Reworking a small helical binder against a bacterial transcriptional regulator

The target is a transcriptional regulator from Pseudomonadota, a protein that controls when genes are read; the sequence here may be one domain of it. The binder is a 92-residue miniprotein. All structures and all binding outcomes below come from a prediction model, and none has been measured at the bench.

Target sequence: MDQTVAKKTGSALKRIEGQVRGLQKMIDEDRYCIDIVTQIEAVRAALARVEADLLRQHLQHCVHKAMASRERGEQERVIEELVQVFRRQN

Starting binder sequence: SEFERELRELKEELRDYGFEGGEGADPKVAAYLEKIERHRREIEAEAERTGESYETLLAESDIELGADDLSTKEIIAAWLIAAIRVVEAQSQ

Computed backbone of the complex, before any changes:
Amino acid sequence: MDQTVAKKTGSALKRIEGQVRGLQKMIDEDRYCIDIVTQIEAVRAALARVEADLLRQHLQHCVHKAMASRERGEQERVIEELVQVFRRQN
Amino acid sequence: SEFERELRELKEELRDYGFEGGEGADPKVAAYLEKIERHRREIEAEAERTGESYETLLAESDIELGADDLSTKEIIAAWLIAAIRVVEAQSQ
């Protein structure tokens, strides 16, 4: 993993950790349910962005390397890996 | 071969994302795919001009291929389409 991406991802996850602790506090304070649910949706969105960033970096590395290679076996292997991940998505 | 059979089945699935005759493709996916392919073409052209390797030029590239508003499945689909197009072009 590129060191810049790892640092950016780590910072985003630290912010998400704080958001989750904020949710715990809202529960303890008996805050309005819809406000809590809205904050949960924000946390889910933040995690989805982290997931997409990591996957995009992985795909860029794997696919560009395979496209630069003219070795059919390597290209097929990378495509098969992508197919496995693709079919696991909803 | 088994790869070629699997590839045919995959292409049919990818029509929902704009592969060969998938005219209902989400514009966000089409735009992202265009970014992927443009970036590749730019690196290839630079390699042709300079004699540098594709891998070296890619490592020096600062172009971030944004995927704003795309689901994970849409991101993977775009990269699969790009890869398949390259593999098939090299087979001719």
């Amino acid at each position: 993993m590129d060191q810049t991406v790892a640092k950016k991802t780590g910072s985003a996850l630290k912010r998400i950790e704080g958001q989750v602790r904020g949710l715990q506090k809202m529960i303890d304070e008996d805050r309005y349910c819809i406000d809590i649910v809205t904050q949960i949706e924000a946390v889910r969105a933040a995690l989805a962005r982290v997931e997409a960033d990591l996957l995009r970096q992985h795909l860029q590395h794997c696919v560009h390397k395979a496209m630069a290679s003219r070795e059919r076996g390597e290209q097929e292997r990378v495509i098969e890996e992508l197919v496995q991940v693709f079919r696991r998505q909803n | 071969s088994e790869f070629e059979r699997e590839l045919r089945e995959l292409k049919e699935e990818l029509r929902d994302y704009g592969f060969e005759g998938g005219e209902g493709a989400d514009p966000k996916v089409a735009a992202y795919l265009e970014k992927i392919e443009r970036h590749r073409r730019e690196i290839e052209a630079e390699a042709e001009r300079t004699g540098e390797s594709y891998e070296t030029l890619l490592a020096e590239s600062d172009i971030e291929l944004g995927a704003d508003d795309l689901s994970t499945k849409e991101i993977i689909a775009a990269w699969l389409i790009a890869a398949i197009r390259v593999v098939e072009a090299q087979s001719q």

The site lies mostly on target helices. L55, L59, V63, L82, V83 and F86 offer greasy surface, H64 and M67 sit beside it, and charged residues such as R72, E76, E80 and R87 are interspersed. The starting binder meets this surface largely with its first and fourth helices, while helices 2 and 3 reach the area around H64 and M67. Every substitution below is in the binder. Each round changes the parent, meaning the best-ranked design so far, and a change is kept only if the new design is predicted to bind better.

1. Say whether F3A, E13D and E64R, made together, hurt or help the binder's binding to the target. In helix 1, F3 packs against the target's E76, I79 and E80, and E13 forms a salt bridge with R87. E64, in a loop, has no steady partner. The prediction is that they hurt, and the parent stays. A3 loses all of F3's contacts, D13 keeps its salt bridge, and R64 sits near the target's K8, a like charge. Alanine is probably too small to replace the phenylalanine, though the three changes are not separated.

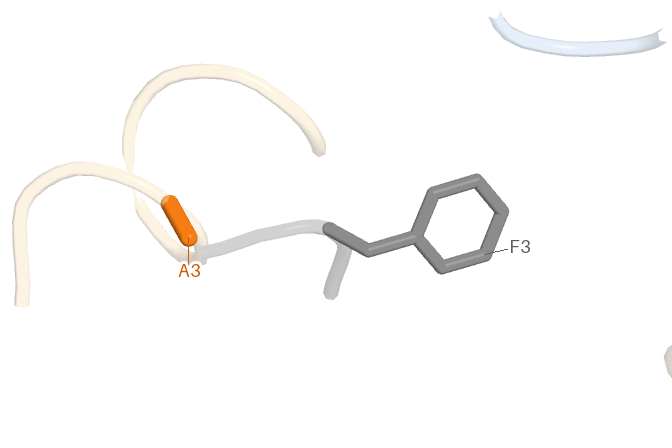
Round 1, F3A: the old side chain is gray and the new one orange, with the old binder laid onto the new pose; target residues are blue in these close-ups, but none is close enough to be drawn here. In every panel, a dashed line is a polar contact in that particular model; the text goes by what most predictions agree on, which may be fewer bonds.

2. How would F3I plus L80I change the interaction with the target? F3 covers E76, I79 and E80 from helix 1; L80, in helix 4, packs on L82 and F86. The pair is predicted to weaken it greatly, so neither is carried forward. In the new model, neither isoleucine can be placed reliably against the target. Both positions stay hydrophobic, so greasiness alone does not seem to be enough, but the contacts do not say which change does the damage.

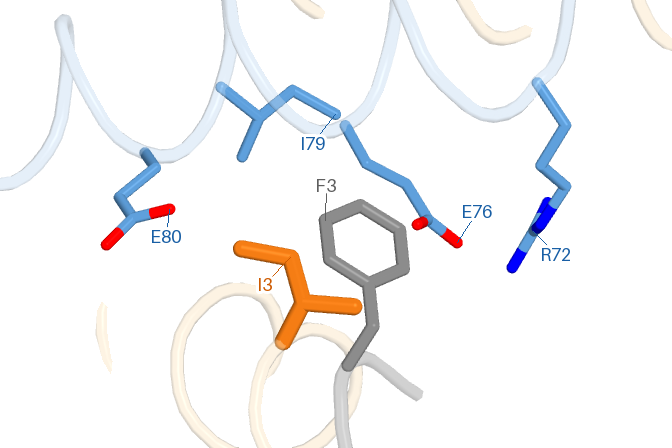
Round 2, F3I, with the target's R72, E76, I79 and E80.

3. Does K73H with A77V improve complementarity at the interface with the target? Both residues are in helix 4. K73 packs on F86 and Q89 and its side chain hydrogen-bonds to the backbone of Q89; A77 rests on F86. No: binding is predicted to worsen, and the parent is unchanged. H73 keeps only F86, while V77 still packs there. I75 and I76 pick up R56 and L59, but L10 loses V83 and Y17 loses F86. The missing hydrogen bond at 73 is a plausible cost, with the caveat that the two changes came together.

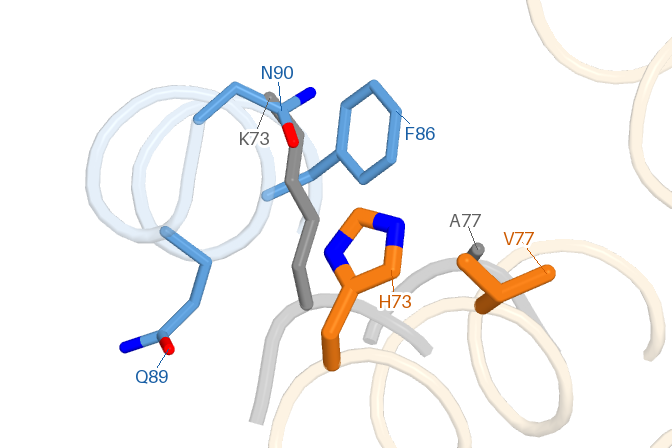
Round 3, K73H and A77V, with the target's F86, Q89 and N90.

4. What happens to binding if we go with I76L? I76, in helix 4, packs on V85, F86 and Q89. Nothing much: predicted binding is roughly unchanged, and I76 stays in the parent. L76 gains L59 and gives up Q89, keeping V85 and F86. One hydrophobic side chain replaces another of the same size, which fits a near-even trade.

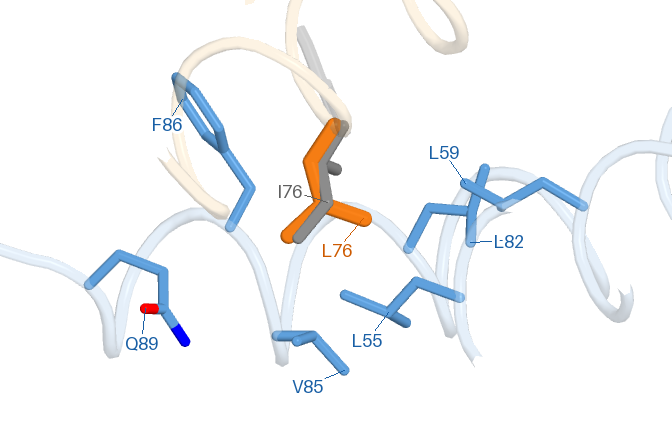
Round 4, I76L, with the target's L55, L59, L82, V85, F86 and Q89.

5. Say whether E6Q, L10E and Y32F hurt or help. E6 has a salt bridge with the target's R87 but lies close to E80, a like charge. L10 packs on V83 and F86, and Y32, in helix 2, only grazes R56. Neither, according to the prediction, and the parent stands. Q6 now packs on V83; E10 keeps V83 and pairs with R87; F32 touches nothing steadily. E9 gains a salt bridge with R87 as E13 loses its own. R87 still has acidic partners, which may be why the exchange comes out level.

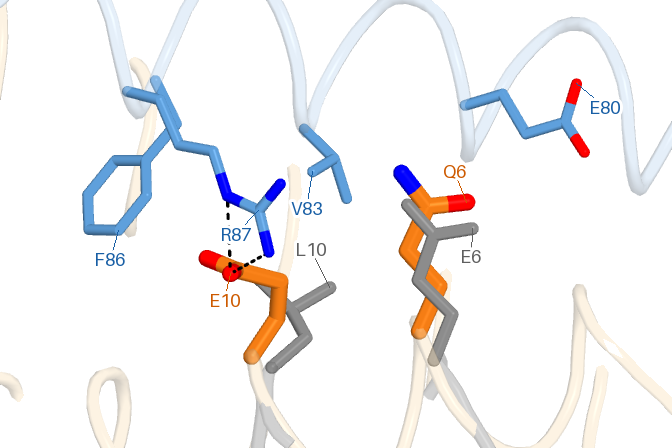
Round 5, L10E and E6Q, with the target's E80, V83, F86 and R87.

6. How would R40F, T72S and V87R change the interaction? R40, in helix 2, packs on M67. In helix 4, T72 packs on Q89 and V87 on R72, Q75 and I79. Together they are predicted to strengthen it, and all three enter the parent. F40 reaches V63 and H64 as well as M67. S72 makes only marginal contact with E51, L55 and Q89. R87 of the binder packs on Q75 and forms a salt bridge with E76, despite the like charge of R72 nearby. An aromatic ring near V63 and M67 and a positive charge near E76 both make chemical sense, but this round cannot divide the credit.

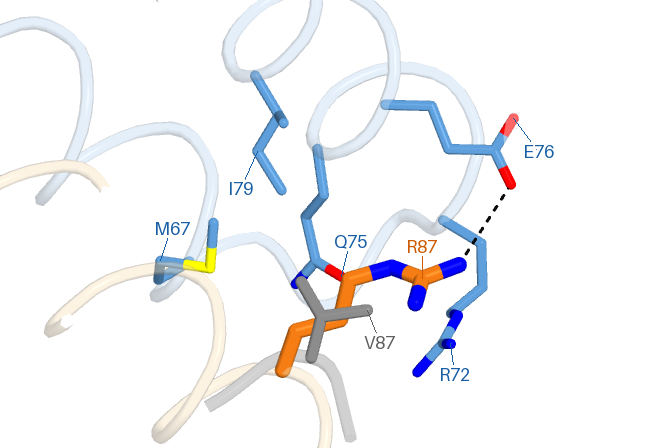
Round 6, V87R, with the target's M67, R72, Q75, E76 and I79.

7. Does F19Y with H39N improve complementarity? F19, in a loop, has no steady target contact; H39, in helix 2, packs on H64. Yes, predicted binding improves, and both substitutions join the parent. Y19 still touches nothing, while N39 forms a hydrogen bond to the target's H64. A polar amide suits a polar histidine, so the contacts point toward position 39, although the pair is never split.

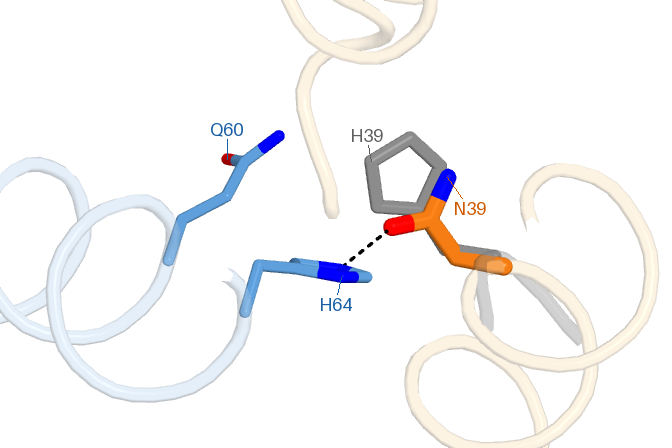
Round 7, H39N, with the target's Q60 and H64.

8. What happens to binding if we go with F40K? F40 packs on V63, H64 and M67. The model expects it to get weaker, and F40 stays. K40 holds only M67. Elsewhere, K73 loses its hydrogen bond to the backbone of F86, L80 loses V83, and the binder's R87 loses Q75. As the only change, this isolates the position: a charged chain is probably a poor substitute for an aromatic ring beside V63 and M67.

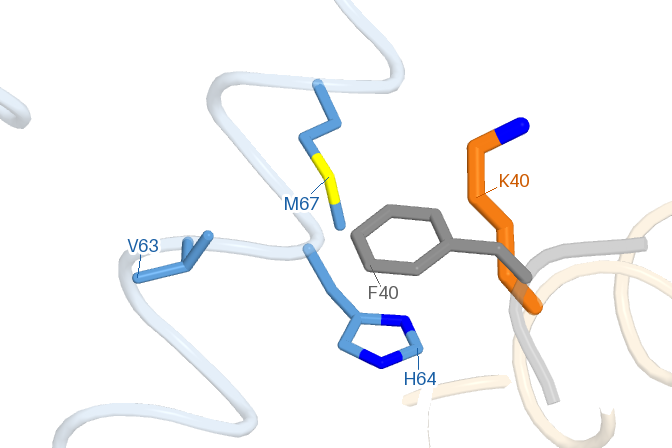
Round 8, F40K, with the target's V63, H64 and M67.

9. Say whether I76L, now made in the newer parent, hurts or helps. Here I76 packs on L82, V85, F86 and Q89. It helps, by prediction, and L76 is carried forward. L76 keeps all four contacts and adds L55 and L59, while S72 now packs on Q89. In round 4 the same substitution gave up Q89 to gain L59; this time it gains without losing, which may account for the different result. Why the newer background allows this is not clear from the contacts.

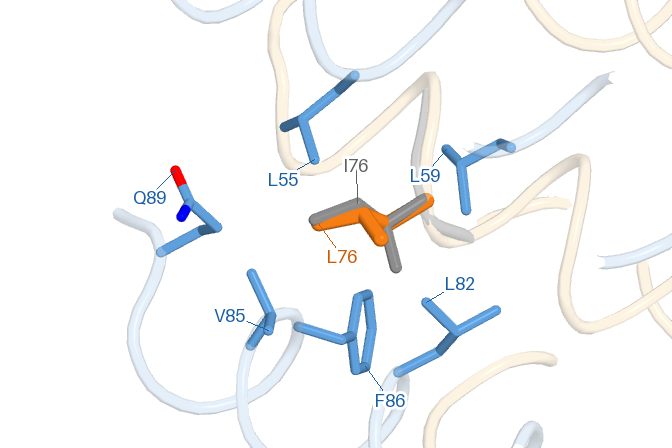
Round 9, I76L in the newer parent, with the target's L55, L59, L82, V85, F86 and Q89.

10. How would I75V plus W79A change the interaction? In helix 4, I75 packs on A52 and R56, and W79 spans L59, Q60, V63 and H64. They would weaken it greatly, the model predicts, and the parent stays. V75 exchanges A52 for L59, but A79 keeps only L59. N39 packs on H64 without its hydrogen bond, F40 loses V63, and L14 loses F86. Removing the large indole plausibly leaves a gap, though this round alone does not separate 79 from 75.

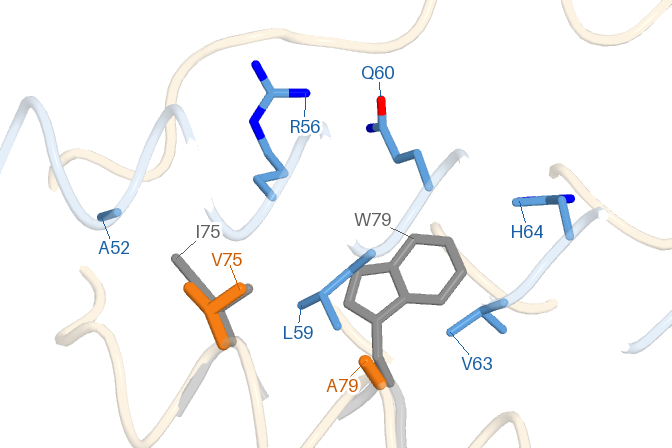
Round 10, W79A and I75V, with the target's A52, R56, L59, Q60, V63 and H64.

11. Does F3Y with E13I improve complementarity? F3 packs on E76, I79 and E80; E13 has its salt bridge with the target's R87. No: binding is predicted to be far worse, and both original residues remain. Y3 keeps every contact of F3. I13 packs on F86 but cannot pair with R87, and E9 takes over that salt bridge. L14 loses F86 and S72 loses Q89. These modest shifts do not explain so large a drop, and the pair is not separated.

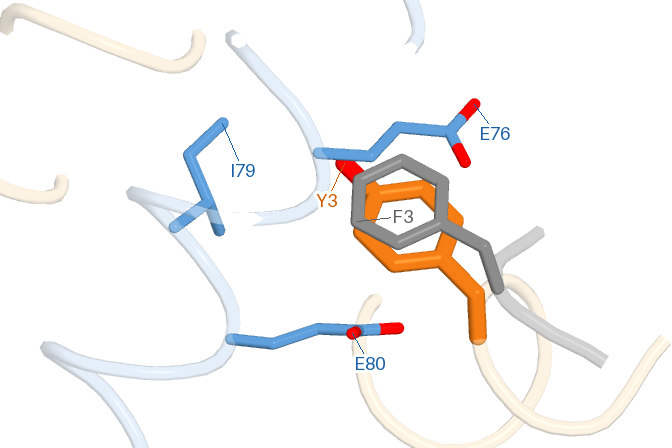
Round 11, F3Y, with the target's E76, I79 and E80.

12. What happens to binding if we go with N39L, W79Y and R87L? N39 hydrogen-bonds to H64, W79 covers L59, Q60, V63 and H64, and the binder's R87 packs on R72 and Q75 and pairs with E76. It gets weaker in the prediction, and none is kept. L39 packs on H64 and L87 on R72 and Q75, but the hydrogen bond and the salt bridge are gone. Y79 retains all four of the tryptophan's contacts. The lost polar partners are a reasonable explanation, shared among three changes.

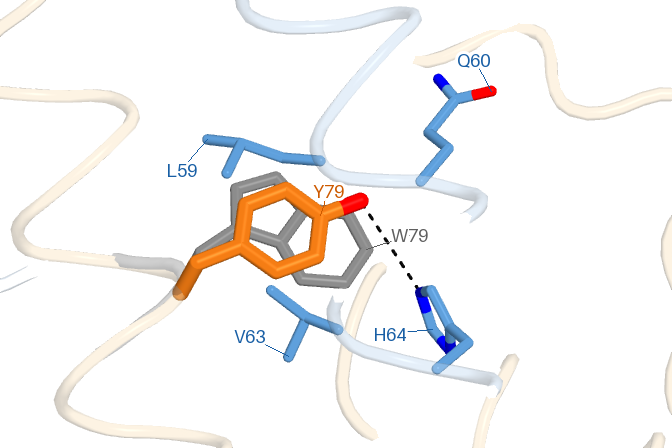
Round 12, W79Y, with the target's L59, Q60, V63 and H64.

13. Say whether S72M and A83I hurt or help. Both sit in helix 4: S72 packs on Q89, and A83 has only marginal contact with V63, M67 and I79. They hurt, and by a large margin, in the prediction; the parent is unchanged. Yet both new residues touch more: M72 packs on A52, L55 and Q89, and I83 on V63, A66 and I79. Meanwhile F40 loses V63 and H64, and I75 loses A52. Perhaps the added bulk crowds its neighbors; in any case, more local contact does not mean better predicted binding.

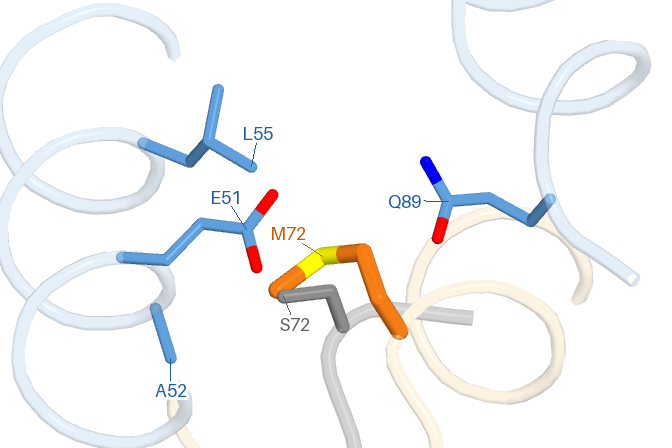
Round 13, S72M, with the target's E51, A52, L55 and Q89.

14. How would L58G plus K73Y change the interaction? L58, in helix 3, packs on H64. K73 packs on F86 and Q89 and hydrogen-bonds to the backbone of both. The pair is predicted to weaken it greatly, so L58 and K73 stay. G58 scarcely reaches H64, and Y54 loses both its packing and its hydrogen bond there. Y73 still packs on F86 and Q89, and gains packing and a hydrogen bond with N90. Glycine's lack of a side chain may undo the H64 contacts, but the loss cannot be assigned to one change.

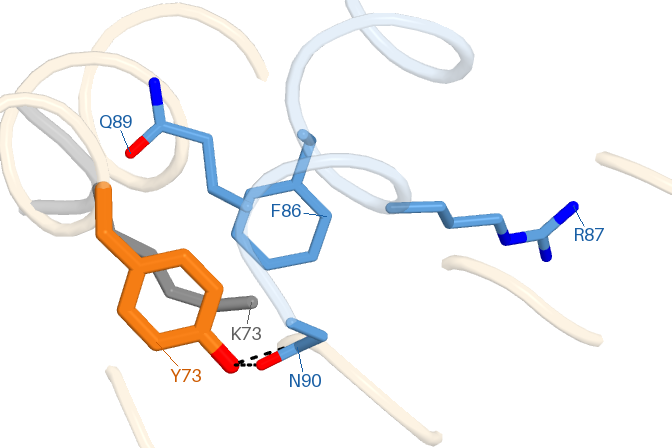
Round 14, K73Y, with the target's F86, R87, Q89 and N90.

15. Does F40E improve complementarity? F40 packs on V63, H64 and M67. No, predicted binding worsens by a large margin, and F40 remains. E40 keeps only H64. N39 and Y54 both lose their hydrogen bonds to H64, and the binder's R87 loses Q75. This is again a single change: like lysine in round 8, glutamate puts a charge where the surface offers V63 and M67, and the predicted penalty is larger.

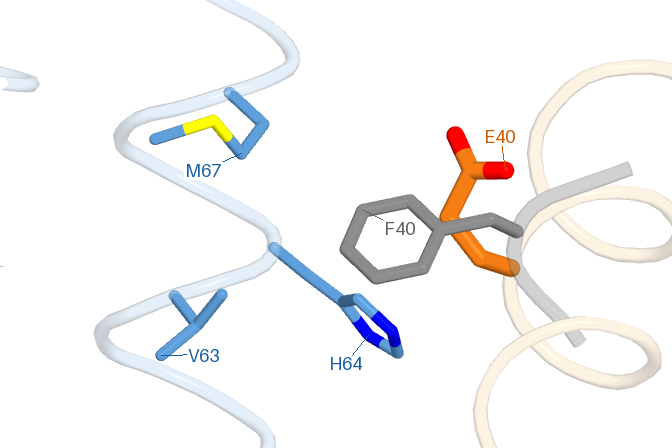
Round 15, F40E, with the target's V63, H64 and M67.

16. What happens to binding if we go with Y54F and L58A? In helix 3, Y54 packs on H64 and A68 and hydrogen-bonds to H64; L58 packs on H64. Binding gets weaker, the model predicts, and the parent holds. F54 keeps the packing but not the hydrogen bond, because it has no hydroxyl. A58 still touches H64 with a smaller side chain. F40 loses V63, S72 loses Q89 and L76 loses L82. Either change could contribute.

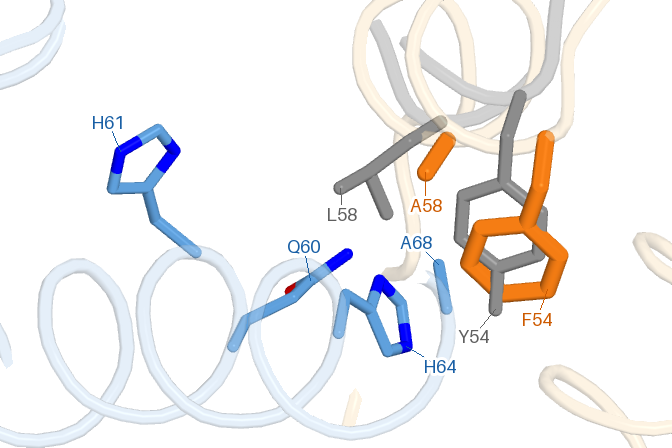
Round 16, Y54F and L58A, with the target's Q60, H61, H64 and A68.

17. Say whether W79M hurts or helps. W79 packs on L59, Q60, V63 and H64. It hurts, with a large predicted loss, and W79 stays. M79 keeps L59 and Q60 but not V63 or H64. F40 also loses V63, L76 loses L82, and A77 loses F86. Made alone, this shows that position 79 matters by itself: a flexible hydrophobic chain probably cannot cover what the broad aromatic one does.

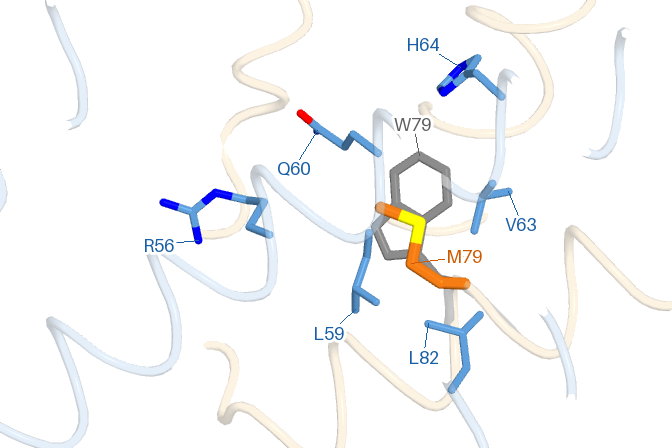
Round 17, W79M, with the target's R56, L59, Q60, V63, H64 and L82.

18. How would L10V plus I63H change the interaction? L10 packs on V83 and F86, and I63, in a loop, just brushes Q60. It likely wouldn't change it: predicted binding is about the same, and the parent is kept. V10 holds both contacts and H63 brushes Q60 as before. E9 gains a salt bridge with R87 while L76 loses L82. Valine is smaller but still hydrophobic, which is consistent with the even result.

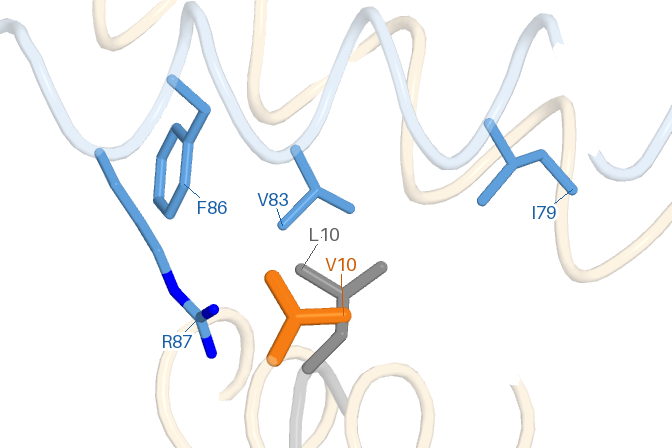
Round 18, L10V, with the target's I79, V83, F86 and R87.

The best design overall is therefore the parent left by round 9. It carries F19Y, H39N, R40F, T72S, I76L and V87R, and is predicted to bind far better than the start, through an interface modelled with confidence.

Final binder sequence: SEFERELRELKEELRDYGYEGGEGADPKVAAYLEKIERNFREIEAEAERTGESYETLLAESDIELGADDLSSKEILAAWLIAAIRVREAQSQ

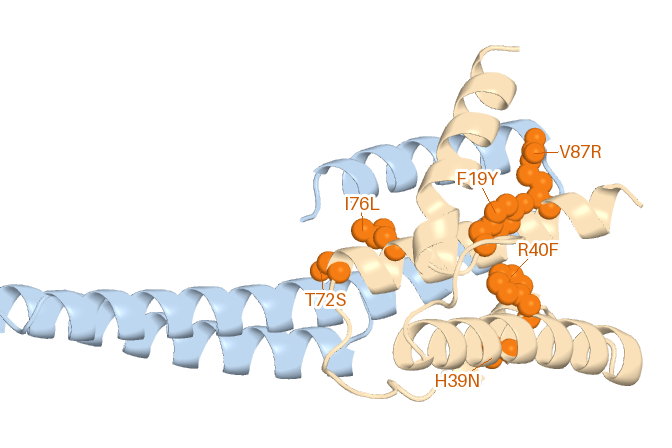
The whole final complex, with the target pale blue, the binder pale orange, and the side chains that differ from the start shown as orange spheres.

What does this target want from a binder? The predictions favor broad aromatic cover over L59, Q60, V63 and H64. Tryptophan at 79 is the clearest case, since methionine alone costs a great deal. Next to it, phenylalanine at 40 suits V63, H64 and M67, where lysine and glutamate each lose out on their own. Leucine at 76 serves the greasy patch from L55 to F86, though its advantage appears only in the later parent.

Polar partners seem to matter around that core. Asparagine at 39 and tyrosine at 54 can hydrogen-bond to H64, arginine at 87 can pair with E76, and lysine at 73 can reach the backbone near the end of the target's helix. Support for each is less certain, because these positions changed only in company. The same holds for phenylalanine at 3 and leucine at 58, whose replacements all came in losing combinations. Position 10 looks more tolerant: valine and even glutamate came out level, again alongside other changes.

What the predictions advise against is charge facing V63 and M67, and shrinking the tryptophan at 79. They also urge caution about adding bulk at 72 and 83 together, or judging a substitution by its new contacts alone.